This site asks an antibody to handle two kinds of chemistry at once. Exposed valine, leucine and methionine side chains offer a greasy surface to bury, but acidic residues lie close by, and these are costly to strip of water unless they find a polar partner. The target is a ketohydroxyglutarate aldolase from Pseudonocardiaceae, possibly just one domain of it, and the binder is an antibody Fv. Every structure here, and every verdict on whether binding rises, falls or holds, comes from computation rather than measurement.

Target: MDKVVVSVADDSLSQLTAVVAALREAGLEVDDVLEALGMVTGSIAPEALGTLKDVPGVADVERQRVLRLPPS

Starting Fv: VH: QVQLQQSGPELVRPGASVKISCKASGYTFTNYHMNWVKQRPGQGLEWIGWINTYDGDTKYNEKFKGKATLTVDKSSSTAFMQLSSLTSEDSAVYFCATIINRQGMYWGQGTTVTVSS VL: DIVMTQAAFSNPVTLGTSASISCRSSKSLQLIPGMNLLYWYLQRPGQSPQLLIYRASNRASGVPDRFSGSGSGTDFALRISRVEAEDVGVYYCGQLLAEPYTFGTGTKLELK

Here is the predicted structure of the unmutated complex.
Amino acid sequence: MDKVVVSVADDSLSQLTAVVAALREAGLEVDDVLEALGMVTGSIAPEALGTLKDVPGVADVERQRVLRLPPS
Amino acid sequence: QVQLQQSGPELVRPGASVKISCKASGYTFTNYHMNWVKQRPGQGLEWIGWINTYDGDTKYNEKFKGKATLTVDKSSSTAFMQLSSLTSEDSAVYFCATIINRQGMYWGQGTTVTVSS
Amino acid sequence: DIVMTQAAFSNPVTLGTSASISCRSSKSLQLIPGMNLLYWYLQRPGQSPQLLIYRASNRASGVPDRFSGSGSGTDFALRISRVEAEDVGVYYCGQLLAEPYTFGTGTKLELK
Repeated sequence: MDKVVVSVADDSLSQLTAVVAALREAGLEVDDVLEALGMVTGSIAPEALGTLKDVPGVADVERQRVLRLPPS
Repeated sequence: QVQLQQSGPELVRPGASVKISCKASGYTFTNYHMNWVKQRPGQGLEWIGWINTYDGDTKYNEKFKGKATLTVDKSSSTAFMQLSSLTSEDSAVYFCATIINRQGMYWGQGTTVTVSS
Repeated sequence: DIVMTQAAFSNPVTLGTSASISCRSSKSLQLIPGMNLLYWYLQRPGQSPQLLIYRASNRASGVPDRFSGSGSGTDFALRISRVEAEDVGVYYCGQLLAEPYTFGTGTKLELK
């Protein structure tokens, strides 16, 4: 499971609840909804990541980044 | 180009109310919440709350519940903040600000409210 | 509430040299690994705040590349290379992770 942030499209922000429901149907395990930013966070199987981008109302999907250890 | 044009300065007496306007242009008004922020010298920036410009739903900082009332007029792309029961503590510059493209706040020019006896 | 801490003044700087401004939050600002909801604003004298850096390290549109942001979790910095006279003002960090949204008290950048 990867942590992701889903950005909701500008013209779909008024319908955020419906977009969140569609994201759940697409397999997103929703953690938080940041209404004022139009962002939904959660976890998804890596192979299903592409299907989130196809959900109506989604502008972008950004997944967690691997942290680089500082040089010692 | 995003512009937030606020109403002019207000000089008011204690106990009165004032209503500040914020007219938006250069973006789709109903797509983004409108935030309001208070600035007093030496006290920095305090978030008052936001209003959902599409449906009118609001969220307030607890410190400002009962002090501030947020409303919108979608037809004029204008957000409003009413401040009630004014005291000297309410003398400040008030900003409207909107968060566009998940980037952070884009601010209006500010409205100075001076509460004077 | 998430407390944002900044020093009130930076060391005065000479035009053309670098400046660095620190910001600390009382709680991690990480939304997901690699994304921190920390924002930098500049308020020039007589002006409203202007967005400089979003999500810790991304320059807003139209912001010169001499501004850069770094840090994660609870510790963040804004670096200004080749300081110009127009960079004078008060720099605020702010967080959008949790309501109420909160800001640092501001760091004033002064020229020698």

H: and L: mark the binder's heavy and light chains, each numbered sequentially, and residues without a prefix belong to the target. Each mutant is made from the incumbent, the best design so far, and compared with it.

## Mutant 1: H:N101->R

H:N101, in CDR-H3, only grazes D10. With H:N101->R, the predicted interface is about as good as the incumbent's, so the starting design stays. The arginine forms a salt bridge with D10, while H:N31 stops packing against that same aspartate. The charge pair may simply be trading one contact for another.

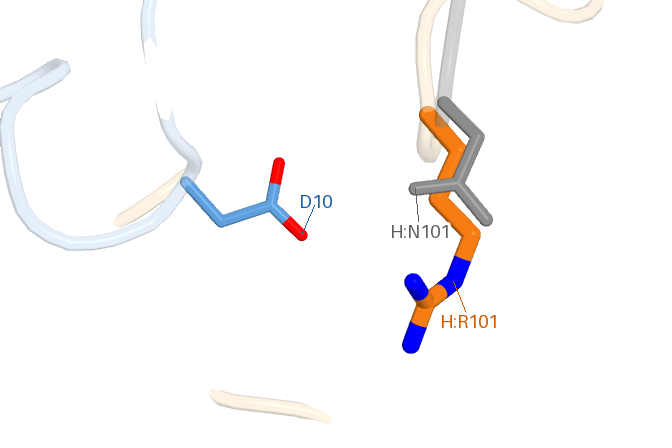
H:N101->R beside D10, with the old side chain in gray, the new one in orange and the target in blue. The close-ups each come from a single predicted structure, whose polar contacts are dashed; the discussion ignores those that don't recur across predictions.

## Mutant 2: L:I32->T/L:L37->W

Both positions lie in CDR-L1, where L:I32 packs against K3, V4 and V5, and L:L37 brushes the target's L34 and L37. Once both mutations are made, the binder is expected to grip far more loosely. No reliable pose emerges. Lost hydrophobic surface at L:32 or crowding at L:37 could be responsible, and the pair cannot tell us which.

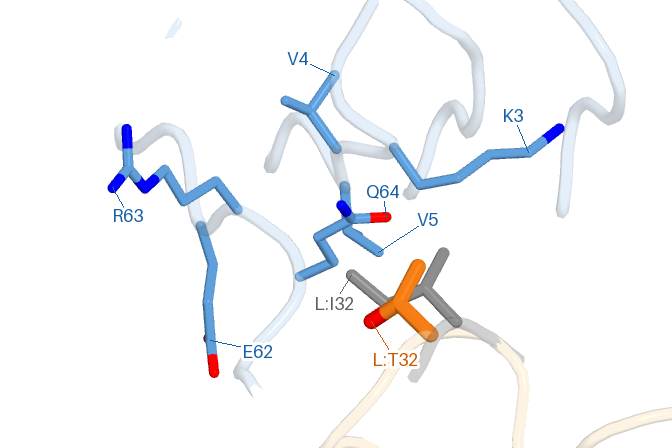
L:I32->T, laid onto the incumbent's pose, near K3, V4, V5 and Q64.

## Mutant 3: L:L31->H/L:G34->S

In the same loop, L:L31 rests on V5, L34 and T41, while L:G34 makes slight contact with R65. The pair is predicted to be strongly detrimental, and the complex cannot be modelled with confidence. Histidine may be too polar for that patch, or the loop may need glycine's backbone freedom.

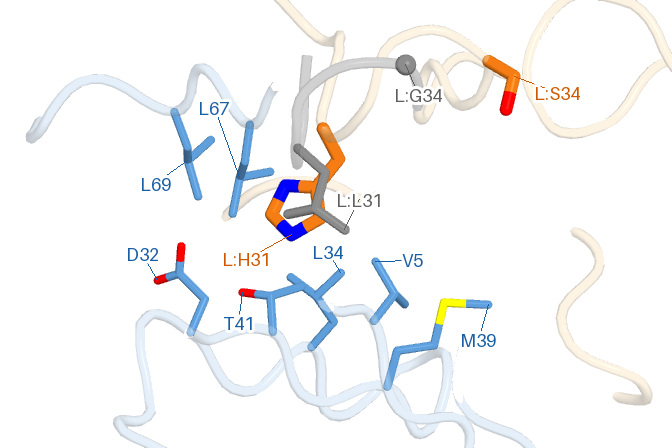
L:L31->H/L:G34->S, with V5, D32, L34, M39 and T41 among the target residues drawn.

## Mutant 4: H:Y54->V

H:Y54, in CDR-H2, packs against S14. For H:Y54->V, the computed verdict is neutral, and the tyrosine stays. Valine reaches S14 too, which suggests that this small contact needs neither the ring nor its hydroxyl.

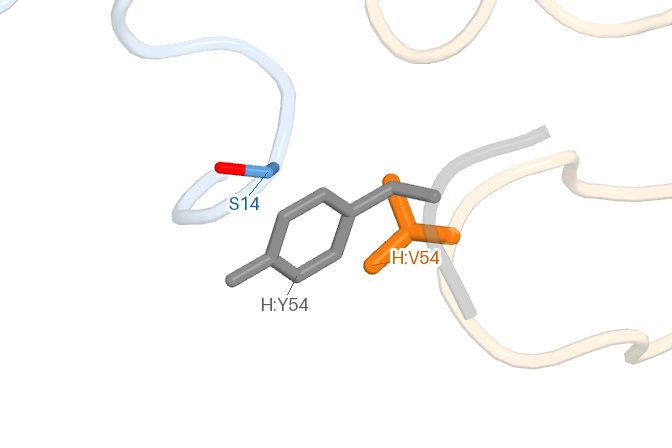
H:Y54->V next to S14.

## Mutant 5: H:R102->W

H:R102, in CDR-H3, lies against S7 and M39 and hydrogen-bonds to the backbone of V8. With H:R102->W, the predicted interface is far worse than the incumbent's. There is no trustworthy pose to inspect, but a broad, rigid indole may not fit where a slender, flexible arginine does.

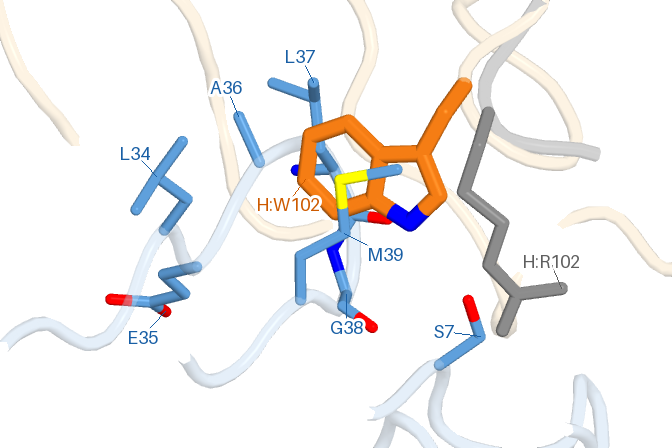
H:R102->W, laid onto the incumbent's pose, near S7, L37, G38 and M39.

## Mutant 6: H:R102->I

Isoleucine now replaces the same arginine, with its contacts to S7, V8 and M39. The binder is expected to hold the target much more weakly, and again no dependable pose appears. Isoleucine is smaller than arginine, so size alone is not the explanation. Its branching near the backbone, or a purely nonpolar group beside the target's main chain, may be the trouble.

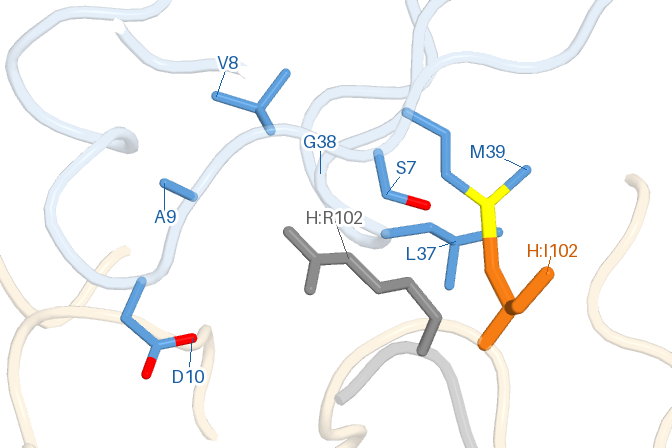
H:R102->I among S7, V8, D10, L37 and M39.

## Mutant 7: L:L96->W

L:L96, in CDR-L3, packs against the target's L37. L:L96->W is predicted to be detrimental, and the binder's placement becomes uncertain. Tryptophan keeps the contact hydrophobic, so its bulk is the more plausible cause.

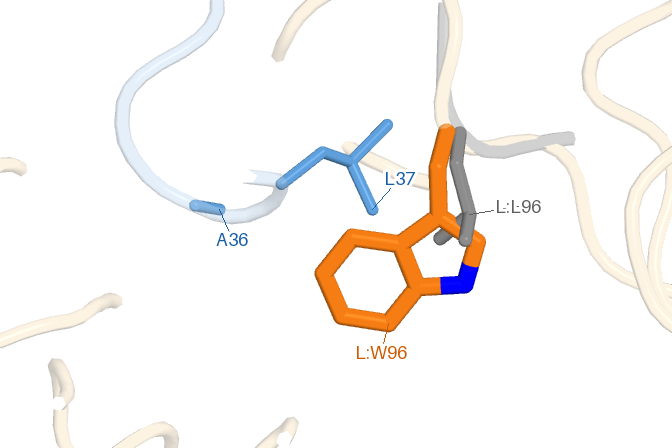
L:L96->W near the target's A36 and L37.

## Mutant 8: L:L37->R

This time L:L37, which lightly touches the target's L34 and L37, changes alone. The computed verdict on L:L37->R is strongly unfavorable, with no convincing pose. A long, charged side chain probably sits badly against two leucines. Even a light contact can evidently restrict what a position accepts.

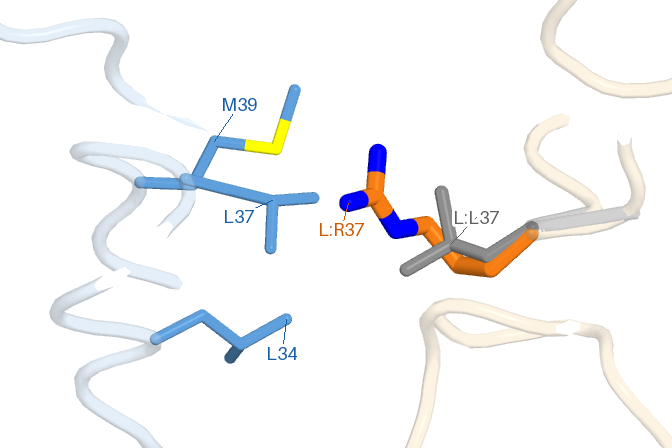
L:L37->R, laid onto the incumbent's pose, near the target's L34, L37 and M39.

## Mutant 9: H:R102->S

Serine is next to replace the arginine that meets S7, M39 and the V8 backbone. The predicted interface roughly equals the incumbent's, and arginine is retained. Serine keeps only the packing on M39, so the V8 hydrogen bond appears dispensable. Taken with tryptophan and isoleucine, this suggests that the position tolerates polar side chains, long or short, and rejects bulky hydrophobic ones.

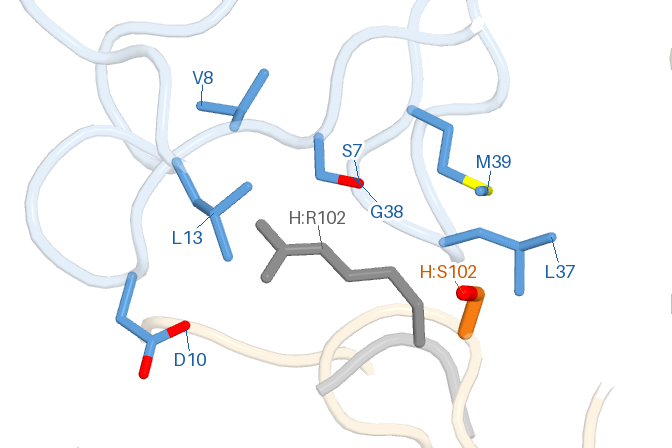
H:R102->S with S7, V8, D10 and M39 nearby.

## Mutant 10: L:Y39->M

L:Y39, at the end of CDR-L1, has no consistent contact with the target. Once L:Y39->M is made, the binder is expected to grip more tightly, and this becomes the incumbent. Methionine makes no consistent contact either, so the contacts do not explain the gain. An indirect effect on the neighboring loops is possible.

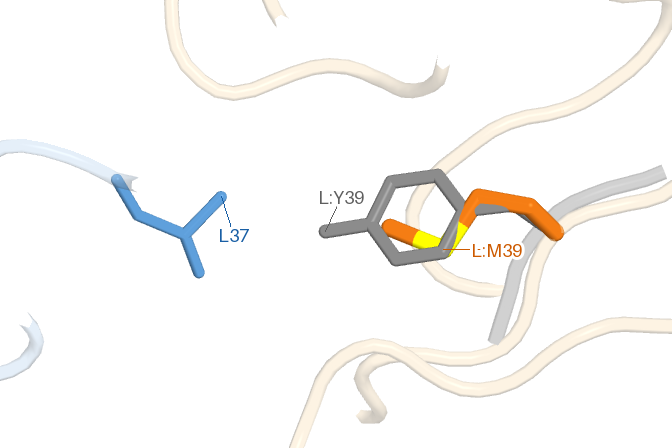
L:Y39->M and the target's L37.

## Mutant 11: L:L37->F

Phenylalanine is tried at L:L37, whose leucine just reaches the target's L34 and L37. The mutation is predicted to be detrimental, and the incumbent stands. The ring does pack on L37 and M39, and H:R102 gains hydrogen bonds to the backbone of L37 and G38. However, H:R102 leaves S7, and H:N31 loses its bond to the D10 backbone. Every replacement tried here is larger than leucine, and the extra bulk may be paid for elsewhere in the interface.

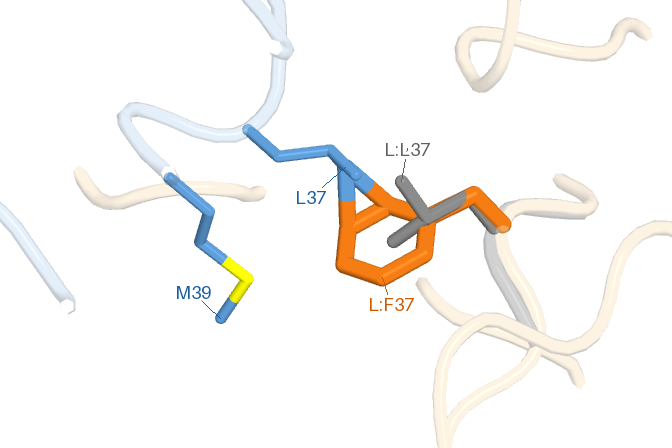
L:L37->F against the target's L37 and M39, with the old binder laid onto the new pose.

## Mutant 12: L:L31->W

L:L31, sitting on V5, L34 and T41, now changes alone. The computed verdict on L:L31->W is favorable, and it is carried forward. Tryptophan spreads over L34, M39, V40 and T41 and hydrogen-bonds to D32. It seems to answer both chemistries, with a wide ring for the greasy strand surface and an NH for the acid beside it.

The pose also shifts. The backbones of H:T30 and H:N31 now bond to S14, while H:N31 gives up its bond to the D10 backbone and H:H33 stops packing on E35 and A36. Some of the benefit may come from this reseating.

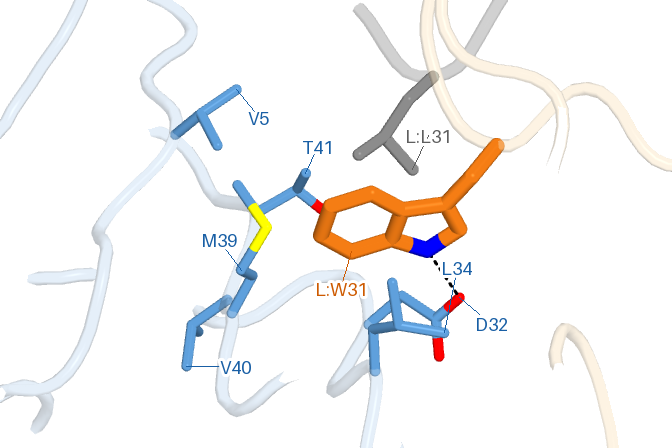
L:L31->W with V5, D32, L34, M39, V40 and T41.

## Mutant 13: H:Q103->D/L:L96->M

H:Q103, in CDR-H3, skims the target's L37, and in the current pose L:L96 skims L34 and A36. With both mutated, the predicted interface is far worse than the incumbent's. The aspartate finds no steady partner and the methionine only grazes A36. The pose moves, pulling H:I99 off A36, L:W31 off V40 and L:I32 off V5. An added carboxylate near an acidic target is a reasonable suspect, but neither mutation is tested alone.

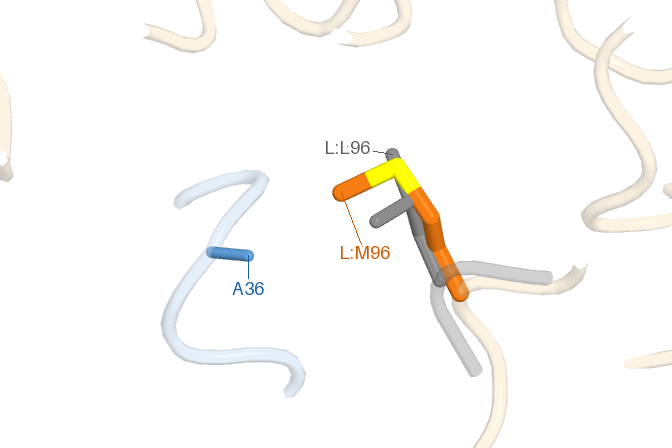
L:L96->M beside A36.

## Mutant 14: H:I100->L/L:P33->E

H:I100, in CDR-H3, has no lasting target contact, and L:P33, in CDR-L1, lightly touches Q64. With both mutations, the binder is expected to grip more tightly, making this the new incumbent. Neither new side chain holds a contact, and H:R102 actually loses a salt bridge to D10 that it has in the previous incumbent. The contacts leave the gain unexplained, and neither mutation can be credited separately.

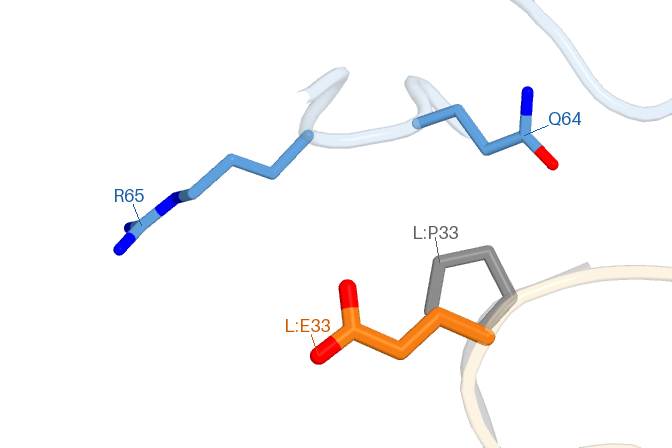
L:P33->E near Q64 and R65.

## Mutant 15: H:H33->F/L:W31->L

H:H33, in CDR-H1, hydrogen-bonds to E35, while L:W31 bonds to D32 and covers L34, M39, V40 and T41. This pair is predicted to be strongly detrimental. Phenylalanine packs on E35 and A36 but cannot donate a hydrogen bond, and leucine returns to V5, L34 and T41. H:T30, H:N31 and H:N52 lose their bonds to S14, and H:D57 comes close to the like-charged E35. Undoing the tryptophan probably contributes, given mutant 12, but the histidine's share is unknown.

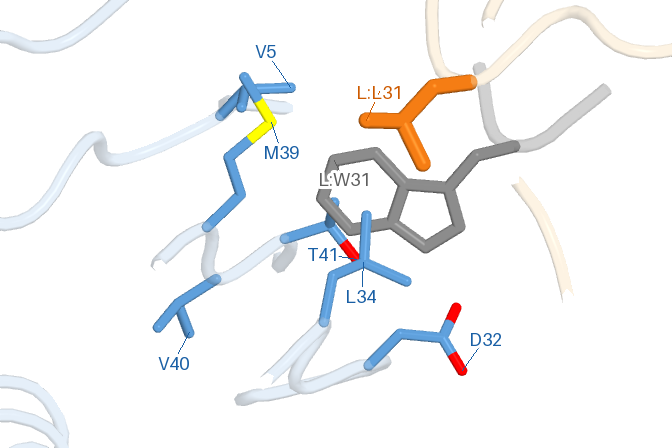
L:W31->L with V5, D32, L34, M39, V40 and T41.

## Mutant 16: L:M39->F

L:M39 makes no regular contact with the target. For L:M39->F, the computed verdict is neutral, so methionine stays. Phenylalanine also stays out of contact, although L:E33 now packs against L67. Since a ring is acceptable, the original tyrosine's hydroxyl may have been the drawback, though the surrounding sequence has changed since that comparison.

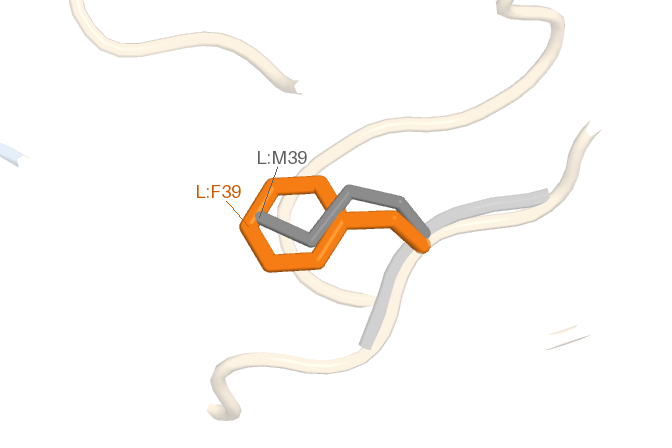
L:M39->F, with no target residue close enough to be drawn.

## Mutant 17: H:N31->I

H:N31, in CDR-H1, packs on D10 and D11, and its backbone bonds to S14. With H:N31->I, the predicted interface is far worse than the incumbent's. Isoleucine keeps only the D10 contact, H:Y32 stops packing on D10, and a regained salt bridge from H:R102 to D10 does not compensate. A branched hydrocarbon probably suits this acidic loop poorly and may disturb the backbone's approach to S14.

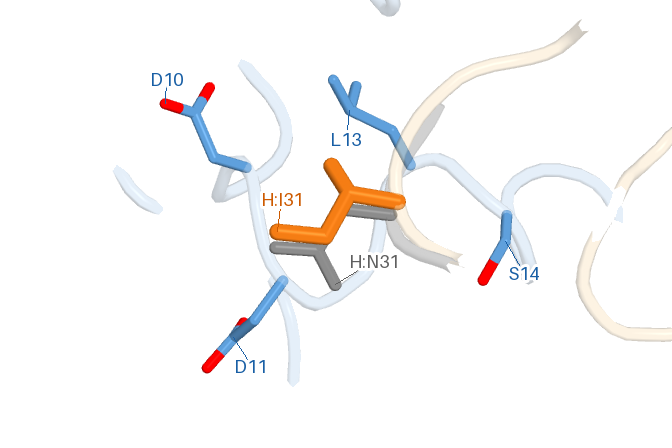
H:N31->I facing D10, D11, L13 and S14.

## The final design

The best design is mutant 14, which carries H:I100->L/L:L31->W/L:P33->E/L:Y39->M. It is predicted to bind far better than the starting Fv, and its interface is modelled with confidence.

Final Fv: VH: QVQLQQSGPELVRPGASVKISCKASGYTFTNYHMNWVKQRPGQGLEWIGWINTYDGDTKYNEKFKGKATLTVDKSSSTAFMQLSSLTSEDSAVYFCATILNRQGMYWGQGTTVTVSS VL: DIVMTQAAFSNPVTLGTSASISCRSSKSLQWIEGMNLLMWYLQRPGQSPQLLIYRASNRASGVPDRFSGSGSGTDFALRISRVEAEDVGVYYCGQLLAEPYTFGTGTKLELK

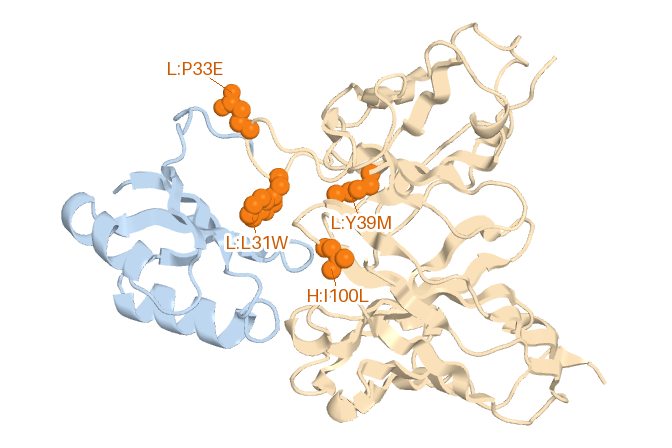
The final complex, with the target in pale blue, the binder in pale orange and side chains that differ from the start as orange spheres.

## What this target wants

On the hydrophobic face, the predictions favor tryptophan at L:31, covering L34, M39, V40 and T41 while bonding to D32. Around it they favor keeping the aliphatic residues: L:I32 on V5, L:L37 on the target's L34 and L37, and L:L96 on A36. Larger or charged side chains at L:37, and tryptophan at L:96, are best avoided.

Along the acidic loops, the predictions favor polar partners. H:N31 and H:Y32 meet D10, the CDR-H1 backbone and H:N52 bond to S14, and H:H33 bonds to E35, with the asparagine at H:31 the most directly tested. H:102 takes arginine or serine but not tryptophan or isoleucine, whereas H:54 accepts tyrosine or valine.

Away from direct contact, the predictions favor methionine or phenylalanine at L:39, and H:L100 together with L:E33, for reasons the contacts do not reveal. They give little support to chasing salt bridges with D10, since gaining one never comes with a predicted improvement here, and the best design has none.